User: What is the target?

Advisor: It is a nuclease from Saccharibacter floricola, or possibly one domain of it.

User: Here are the sequences.

Target: MQNKPHPLTIIARKYNITMTPHELETILTEIGLSNSALARHVNRSEGNVRQWRKGVSKIPDDVAEWLREYHYFFQKNPPPQRKG

Starting nanobody: QVQLVETGGGLVQTGGSLRLSCKASGRTFSISAMGWFRQAPGKERDFVAKIGWAYGYTTYADSVKGRFTISRDNASNMVYLLMNNLKPEDTAVYYCAARDIFRGPPGNLANADYWGQGTQVTVSS

Co-folded model of the target and the binder:
């Protein structure tokens, strides 16, 4: 309900379209993943993550697929929130 | 744990069709991808198809593209493999496989976390 993705984001995720640095930043911010945590989850270097965030290198399709799945999982199982 | 149970195998003539089903049960909340492998006698287990849990995009082995279709029903924790235009070389035990989100990118499920018992598909000439 809240935080509905933009329709083009839904299409990108459904068809595994190349992830943009903007989508990456949005996911990392919403989930609260650091560069080091993402790097560990996807078996890549923090340097790779920095390059993806800057748009210097393409976000690999397997990483994008995983991030979209993880973001979905996080939305269904959010950590406890203090706002009520 | 997650249990995967395949059904729908059997004997079919060349050119025929079958639909395999796989039901996931147990602690399924963290499944990120499911798919199918097959193993003919004396051969290594080969990837067939994979589908992502949340958004449903698919990957197929080249040998089955255009003939097989993977699909899923998240509400029932089911994954299906519709196999059309079957050939004798499709004869194998078909295994359902699943990947946990916490294991990172699923690839082609080669290191899947959960496996079914398998269901036999036999394609006669």
């Amino acid at each position: 309900m809240q935080n509905k993705p933009h329709p083009l984001t839904i299409i990108a995720r459904k068809y595994n379209i190349t992830m943009t640095p903007h989508e990456l930043e949005t996911i990392l911010t919403e989930i609260g993943l650091s560069n080091s945590a993402l790097a560990r989850h996807v078996n890549r270097s923090e340097g790779n993550v920095r390059q993806w965030r800057k748009g210097v290198s393409k976000i690999p399709d397997d990483v994008a697929e995983w991030l979209r799945e993880y973001h979905y999982f996080f939305q269904k199982n959010p950590p406890p929130q203090r706002k009520g | 744990q997650v249990q995967l149970v395949e059904t729908g195998g059997g004997l079919v003539q060349t050119g025929g069709s079958l639909r395999l089903s796989c039901k996931a049960s147990g602690r399924t909340f963290s499944i990120s991808a499911m798919g199918w492998f097959r193993q003919a006698p004396g051969k290594e287990r080969d990837f067939v198809a994979k589908i992502g849990w949340a958004y449903g995009y698919t990957t197929y082995a080249d040998s089955v593209k255009g003939r097989f279709t993977i699909s899923r029903d998240n509400a029932s924790n089911m994954v299906y493999l519709l196999m059309n235009n079957l050939k004798p070389e499709d004869t194998a035990v078909y295994y359902c496989a699943a990947r946990d989100i916490f294991r990172g990118p699923p690839g082609n499920l080669a290191n899947a976390d959960y496996w079914g018992q398998g269901t036999q598909v036999t394609v006669s000439s």

Where is the site?

Advisor: It is mostly helical. Numbering each chain sequentially, the binder's CDR2 lies against target R13, K14, N16, E65, R68, E69 and Y72, while CDR3 reaches V42, D62, W66, E69, Y70 and F73. All structures and outcomes here are unverified predictions from a structural model, not measurements.

User: Binder Y55 packs on target R13, K14, R68 and Y72, and binder I101 on W66, E69, Y70 and F73. True or false: Y55S+I101T binds less tightly than the start.

Advisor: True, predicted binding is far weaker, with no reliable pose. Both mutations remove hydrophobic surface, so either could be responsible.

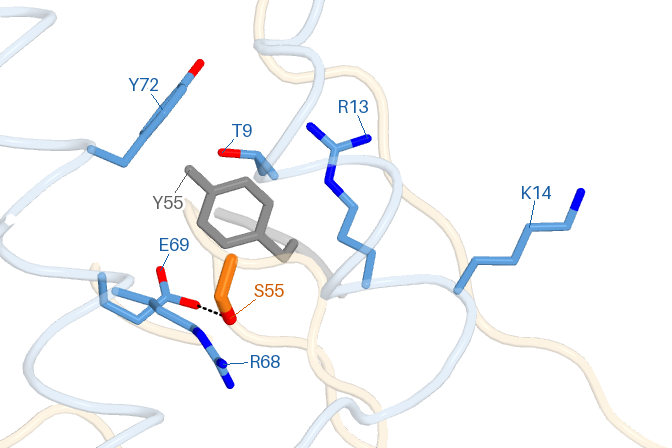
Y55S near target R13, K14, R68 and Y72, with the old side chain gray, the new one orange and target residues blue. Each close-up shows one of several predicted models, with close polar atoms joined by dashes; some don't hold up in repeat predictions, and the text doesn't count them.

User: Binder P106 only grazes target E65. Is P106S worth pursuing?

Advisor: Yes, it is predicted to bind better and becomes the best design so far. Serine also just grazes E65, and binder Y55 and Y57 lose their packing on target K14, so the contacts don't explain the gain.

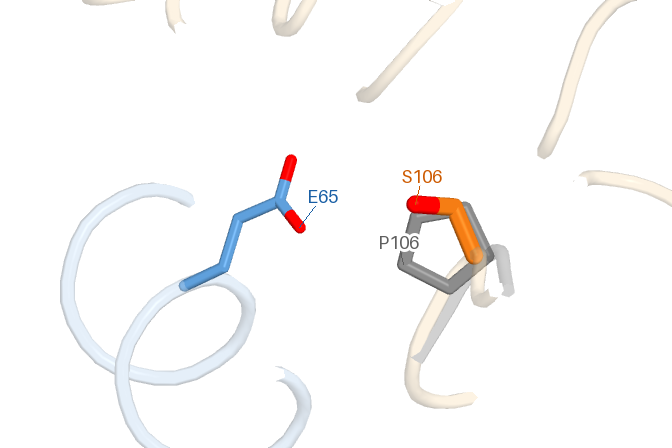
P106S beside target E65.

User: Binder W53 makes a backbone hydrogen bond to target E69, and G104 brushes target H41 and W66. Does W53L+G104P favour or disfavour the complex?

Advisor: The model strongly disfavours it. L53 loses that bond, P104 only skims H41, and binder I101 stops packing on W66. Proline may distort CDR3, though its effect isn't isolated.

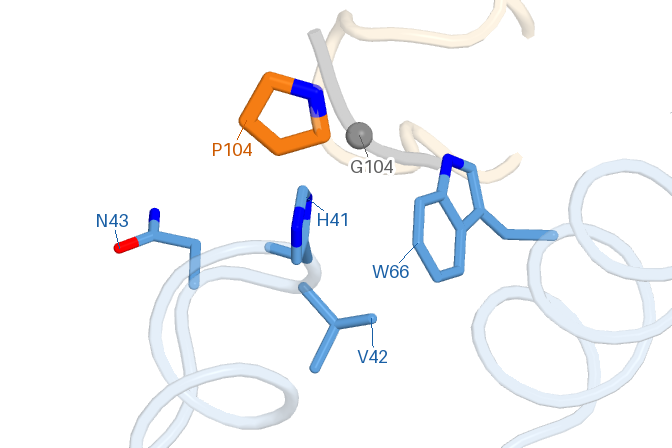
G104P near target H41, V42 and W66.

User: Binder G52 lightly touches target E65 and E69. Does G52Y make a better or worse binder?

Advisor: A worse one, by prediction. Tyrosine packs on both glutamates, but binder K50 loses its salt bridge to E65. The ring probably crowds that charge pair.

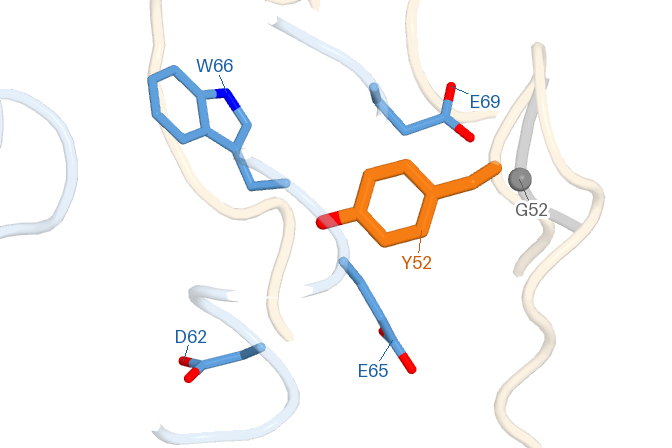
G52Y beside target E65 and E69.

User: Binder Y55 now hydrogen-bonds to target R13 and packs on R13, R68 and Y72; I101 sits against target W66, E69, Y70 and F73. Is Y55G+I101L stronger than the best design so far?

Advisor: No, it is modelled as weaker. Leucine keeps isoleucine's contacts, whereas glycine gives up the tyrosine's, and binder A54 loses its backbone bond to E69. The missing ring is the likelier cause.

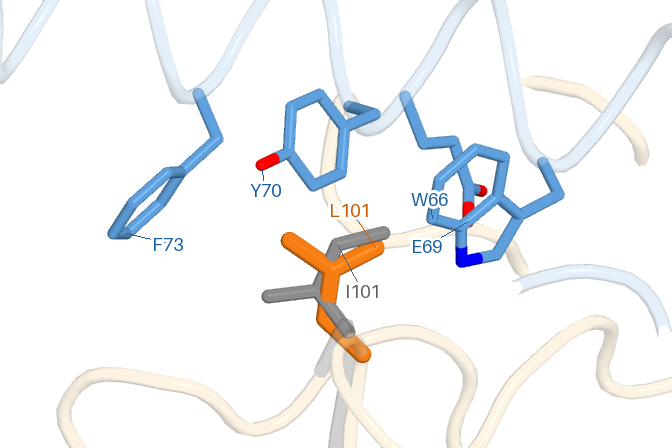
I101L against target W66, E69, Y70 and F73.

User: Binder G104 has only glancing contact with target H41 and W66. True or false: G104L weakens binding.

Advisor: True, predicted binding falls sharply, and no dependable pose emerges. The loop may need glycine's flexibility, or lack room for a side chain.

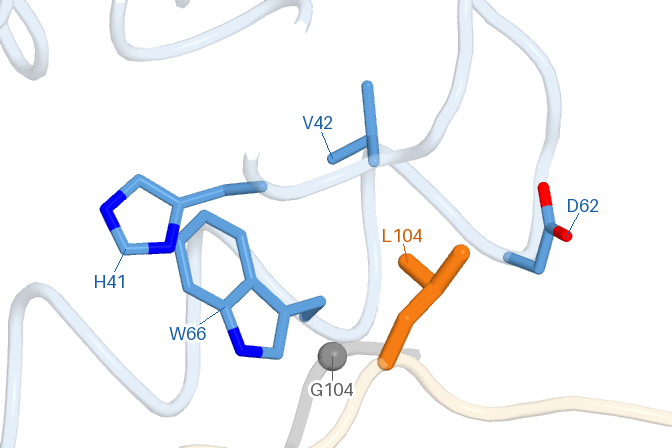
G104L near target H41, V42, D62 and W66.

User: Binder S30 grazes target F73, while A54 packs on target Y72 and bonds to E69 through its backbone. Is S30L+A54S worth pursuing?

Advisor: No, it is expected to bind worse. S54 keeps alanine's contacts and adds a hydrogen bond to E69, while L30 finds no stable partner. The extra bond may not repay the cost of shedding water, but either mutation could be at fault.

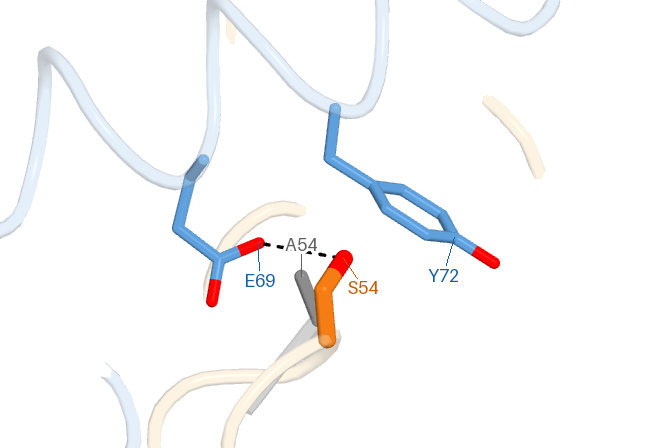
A54S beside target E69 and Y72.

User: Binder I101 packs among target W66, Y70 and F73. Is the complex favoured or disfavoured by I101Y?

Advisor: Heavily disfavoured in the prediction, with no convincing pose. Tyrosine is probably too large for the space between those rings.

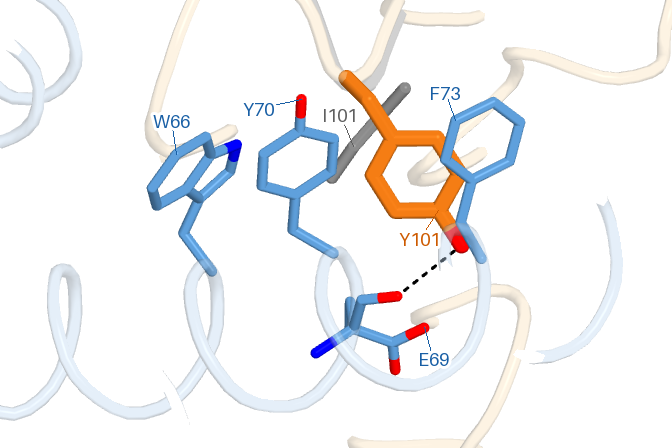
I101Y with target W66, E69, Y70 and F73.

User: Binder Y55 hydrogen-bonds to target R13 and rests on R13, R68 and Y72. Does Y55F give a better or worse binder?

Advisor: The model says worse. Phenylalanine packs on R68, E69 and Y72 and gains a backbone bond to target Y15, but leaves R13, and binder W53 loses its bond to E69. The hydroxyl likely holds the ring in place.

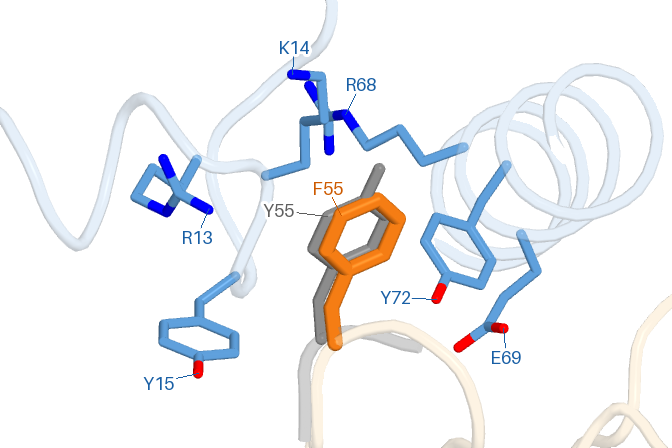
Y55F among target R13, Y15, R68, E69 and Y72.

User: Binder S30 and S106 just brush target F73 and E65, respectively. Is S30G+S106R a stronger binder?

Advisor: No, it is computed to be much weaker. G30 still skims F73, R106 forms no lasting contact, and binder F102 comes off F73. A nearby glutamate does not guarantee arginine a salt bridge, though the two mutations can't be separated.

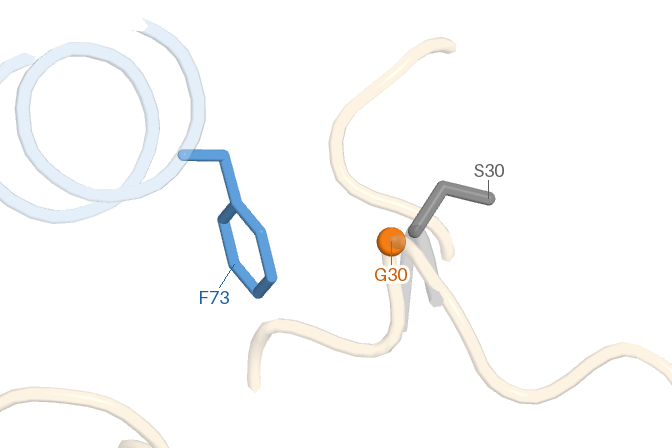
S30G near target F73.

User: Binder Y57 lies on target Y15 and N16, and I101 on target W66, E69, Y70 and F73. True or false: Y57S+I101V binds less tightly.

Advisor: False; it is predicted to bind more tightly and becomes the best design so far. Valine keeps isoleucine's contacts, S57 packs on target K14, and binder S30 and S32 settle on F73 and E69. Smaller side chains may allow closer seating, but neither earns the credit alone.

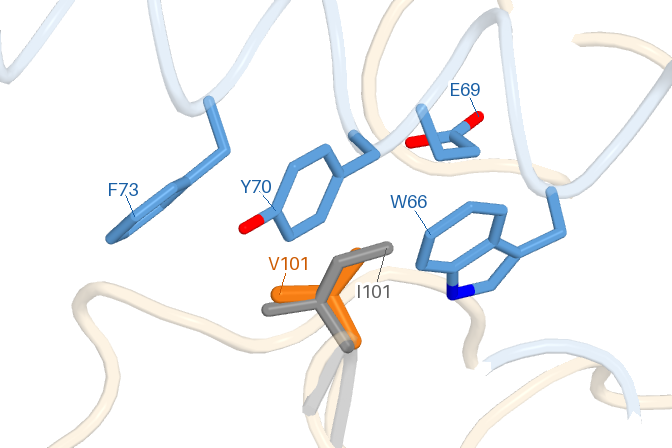
I101V against target W66, E69, Y70 and F73.

User: Binder F102 packs on target Y70 and F73, and P105 on target V42, D62 and W66. Is F102N+P105R worth pursuing?

Advisor: No, modelled binding is far worse, with no trustworthy pose. Both put polar groups against largely hydrophobic surface, which probably undermines CDR3's grip.

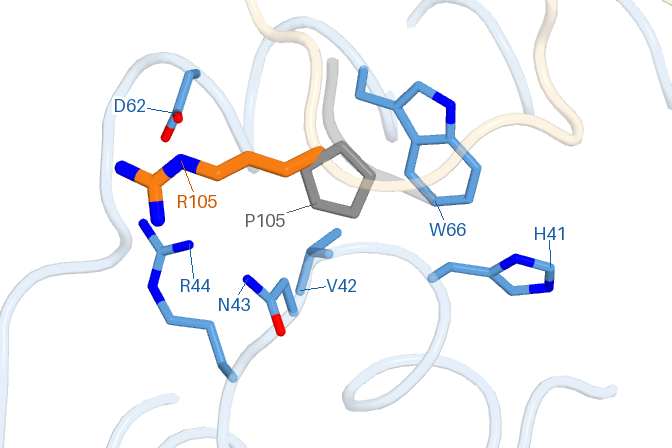
P105R near target V42, D62 and W66.

User: Binder W53 has its backbone bond to target E69, and V101 sits against target W66, E69, Y70 and F73. Does W53Y+V101L favour or disfavour the complex?

Advisor: It is predicted to favour it, making this the best design so far. Y53 keeps the bond and adds packing on target Y72, L101 keeps valine's contacts, and binder Y55 regains K14, although S30 and S32 lose their packing. Either new side chain may fit more snugly.

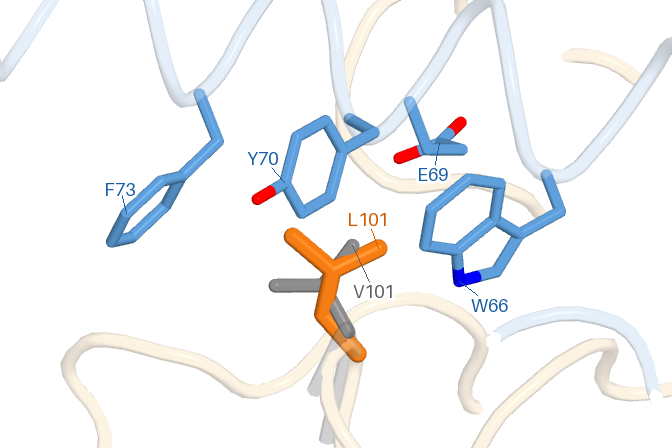
V101L against target W66, E69, Y70 and F73.

User: Binder G52 now grazes only target E69. Does G52S make a better or worse binder?

Advisor: Neither; predicted binding stays comparable, so glycine stays. Serine packs on target E65 and E69 and hydrogen-bonds to E69, while binder Y55 and S57 slip off target K14. Gains and losses seem to cancel.

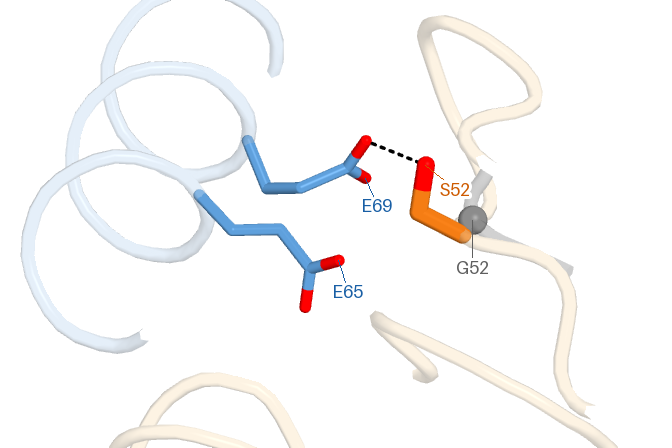
G52S beside target E65 and E69.

User: Binder P105 rests on target V42, D62 and W66. Is P105D stronger than the best design so far?

Advisor: No, it is predicted to be far weaker, without a credible pose. Aspartate removes proline's rigid, nonpolar ring and may also repel D62.

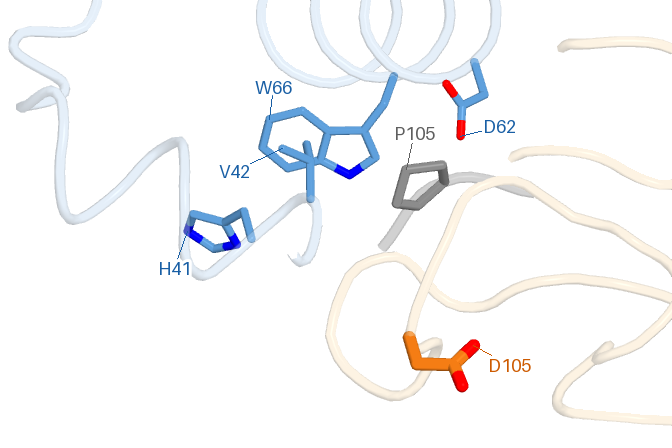
P105D laid onto the earlier design's pose, near target V42, D62 and W66.

User: Binder G52 skims target E69, and L101 packs on target W66, E69, Y70 and F73. True or false: G52D+L101I binds less tightly.

Advisor: True, much less in the model, which finds no secure pose. Isoleucine is tolerated at 101 in earlier designs, so the likelier cause is aspartate's negative charge beside target E65 and E69.

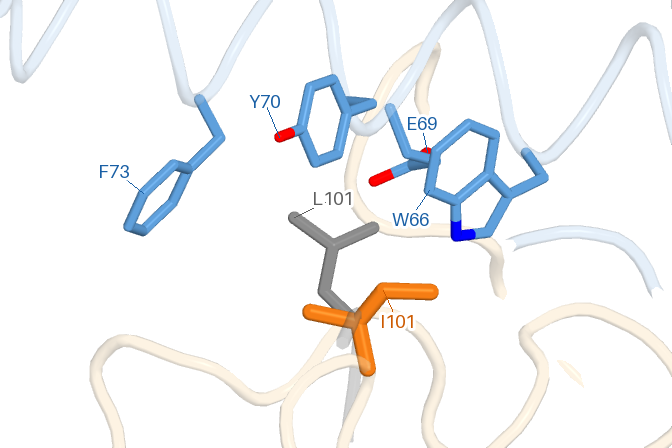
L101I laid onto the earlier design's pose, with target W66, E69, Y70 and F73.

User: Binder Y53 bonds to target E69 and packs on Y72, while G104 brushes target H41 and W66. Is Y53W+G104P worth pursuing?

Advisor: No, it is expected to bind far worse. W53 keeps tyrosine's contacts and P104 only skims H41, but binder Y55 leaves target K14 and S106 loses a hydrogen bond it has by now formed with target E65. Proline, shared with W53L+G104P, is the main suspect.

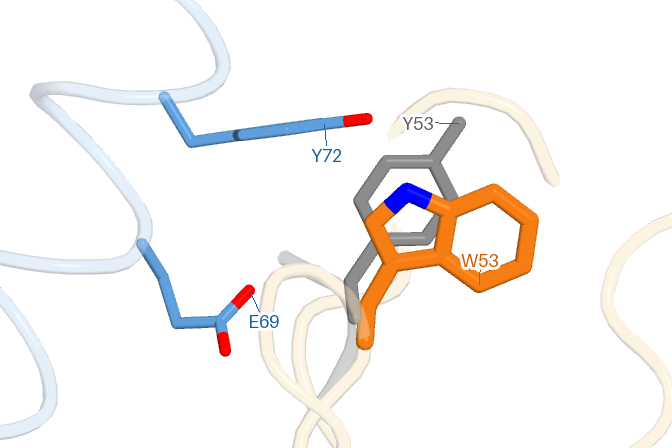
Y53W beside target E69 and Y72.

User: Binder Y53 contacts target E69 and Y72, and L101 nestles among target W66, Y70 and F73. Is the complex favoured or disfavoured by Y53H+L101S?

Advisor: Strongly disfavoured in the model, with no reliable pose. Serine probably leaves the aromatic patch uncovered, and histidine may contribute too.

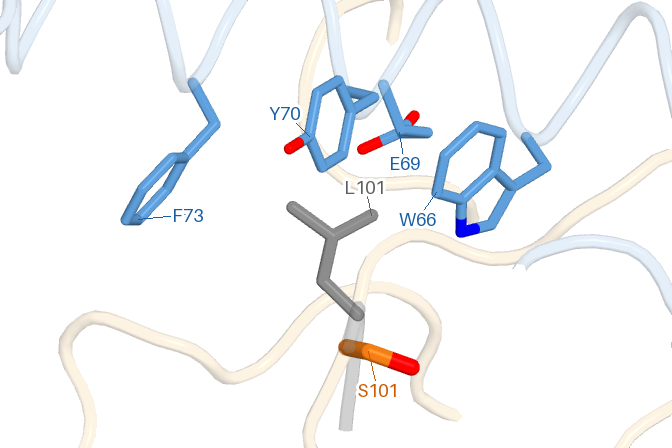
L101S laid onto the earlier design's pose, with target W66, E69, Y70 and F73.

User: Binder Y55 hydrogen-bonds to target R13 and packs on I10, R13, K14, R68 and Y72; G104 grazes target H41 and W66. Does Y55F+G104T make a better or worse binder?

Advisor: A much worse one, by prediction. F55 loses the hydrogen bond, I10 and K14, and T104 makes no steady contact. Binder P105 lifts off target D62 and W66, and S106 loses its bond to E65. Both loops appear disturbed.

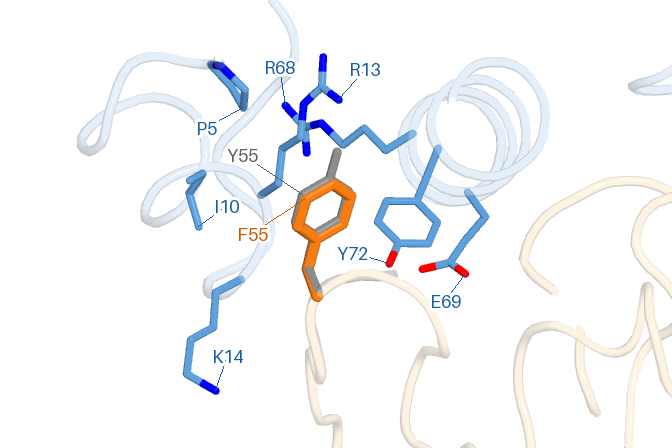
Y55F among target I10, R13, K14, R68 and Y72.

User: Which design is best overall?

Advisor: The one carrying W53Y+Y57S+I101L+P106S. It is predicted to bind far better than the start, with a confidently modelled interface.

Final design: QVQLVETGGGLVQTGGSLRLSCKASGRTFSISAMGWFRQAPGKERDFVAKIGYAYGSTTYADSVKGRFTISRDNASNMVYLLMNNLKPEDTAVYYCAARDLFRGPSGNLANADYWGQGTQVTVSS

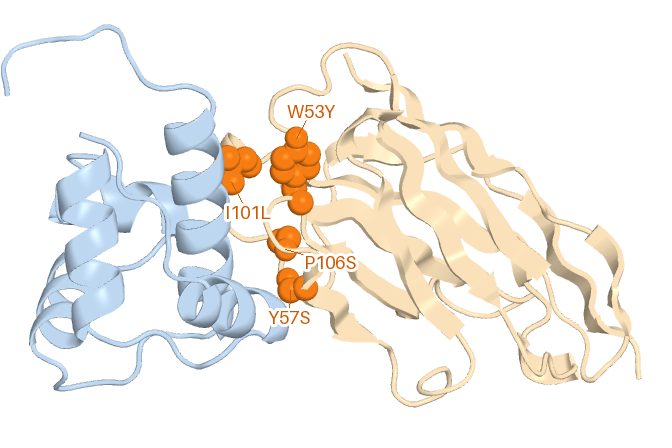
The whole final complex, with the target pale blue, the binder pale orange and the side chains that differ from the start as orange spheres.

User: What does this target want from a binder?

Advisor: The predictions favor hydrophobic cover for target W66, Y70 and F73. That means a medium aliphatic side chain at binder 101, with its backbone bonded to W66, alongside F102 and F29, with P105 over target V42 and W66.

In CDR2, they favor tyrosine at 55, its ring on target R68 and Y72 and its hydroxyl presumably anchoring it to R13. Binder Y53 and A54 pack on Y72 and offer backbone bonds to target E69, while K50 pairs with target E65. Serine suits binder 106 and is accommodated at 57.

They disfavor replacing binder G104, bulk or probably negative charge at 52, tyrosine or small polar residues at 101, and charge at 105. Extra contacts alone do not ensure better predicted binding, especially when they displace existing ones.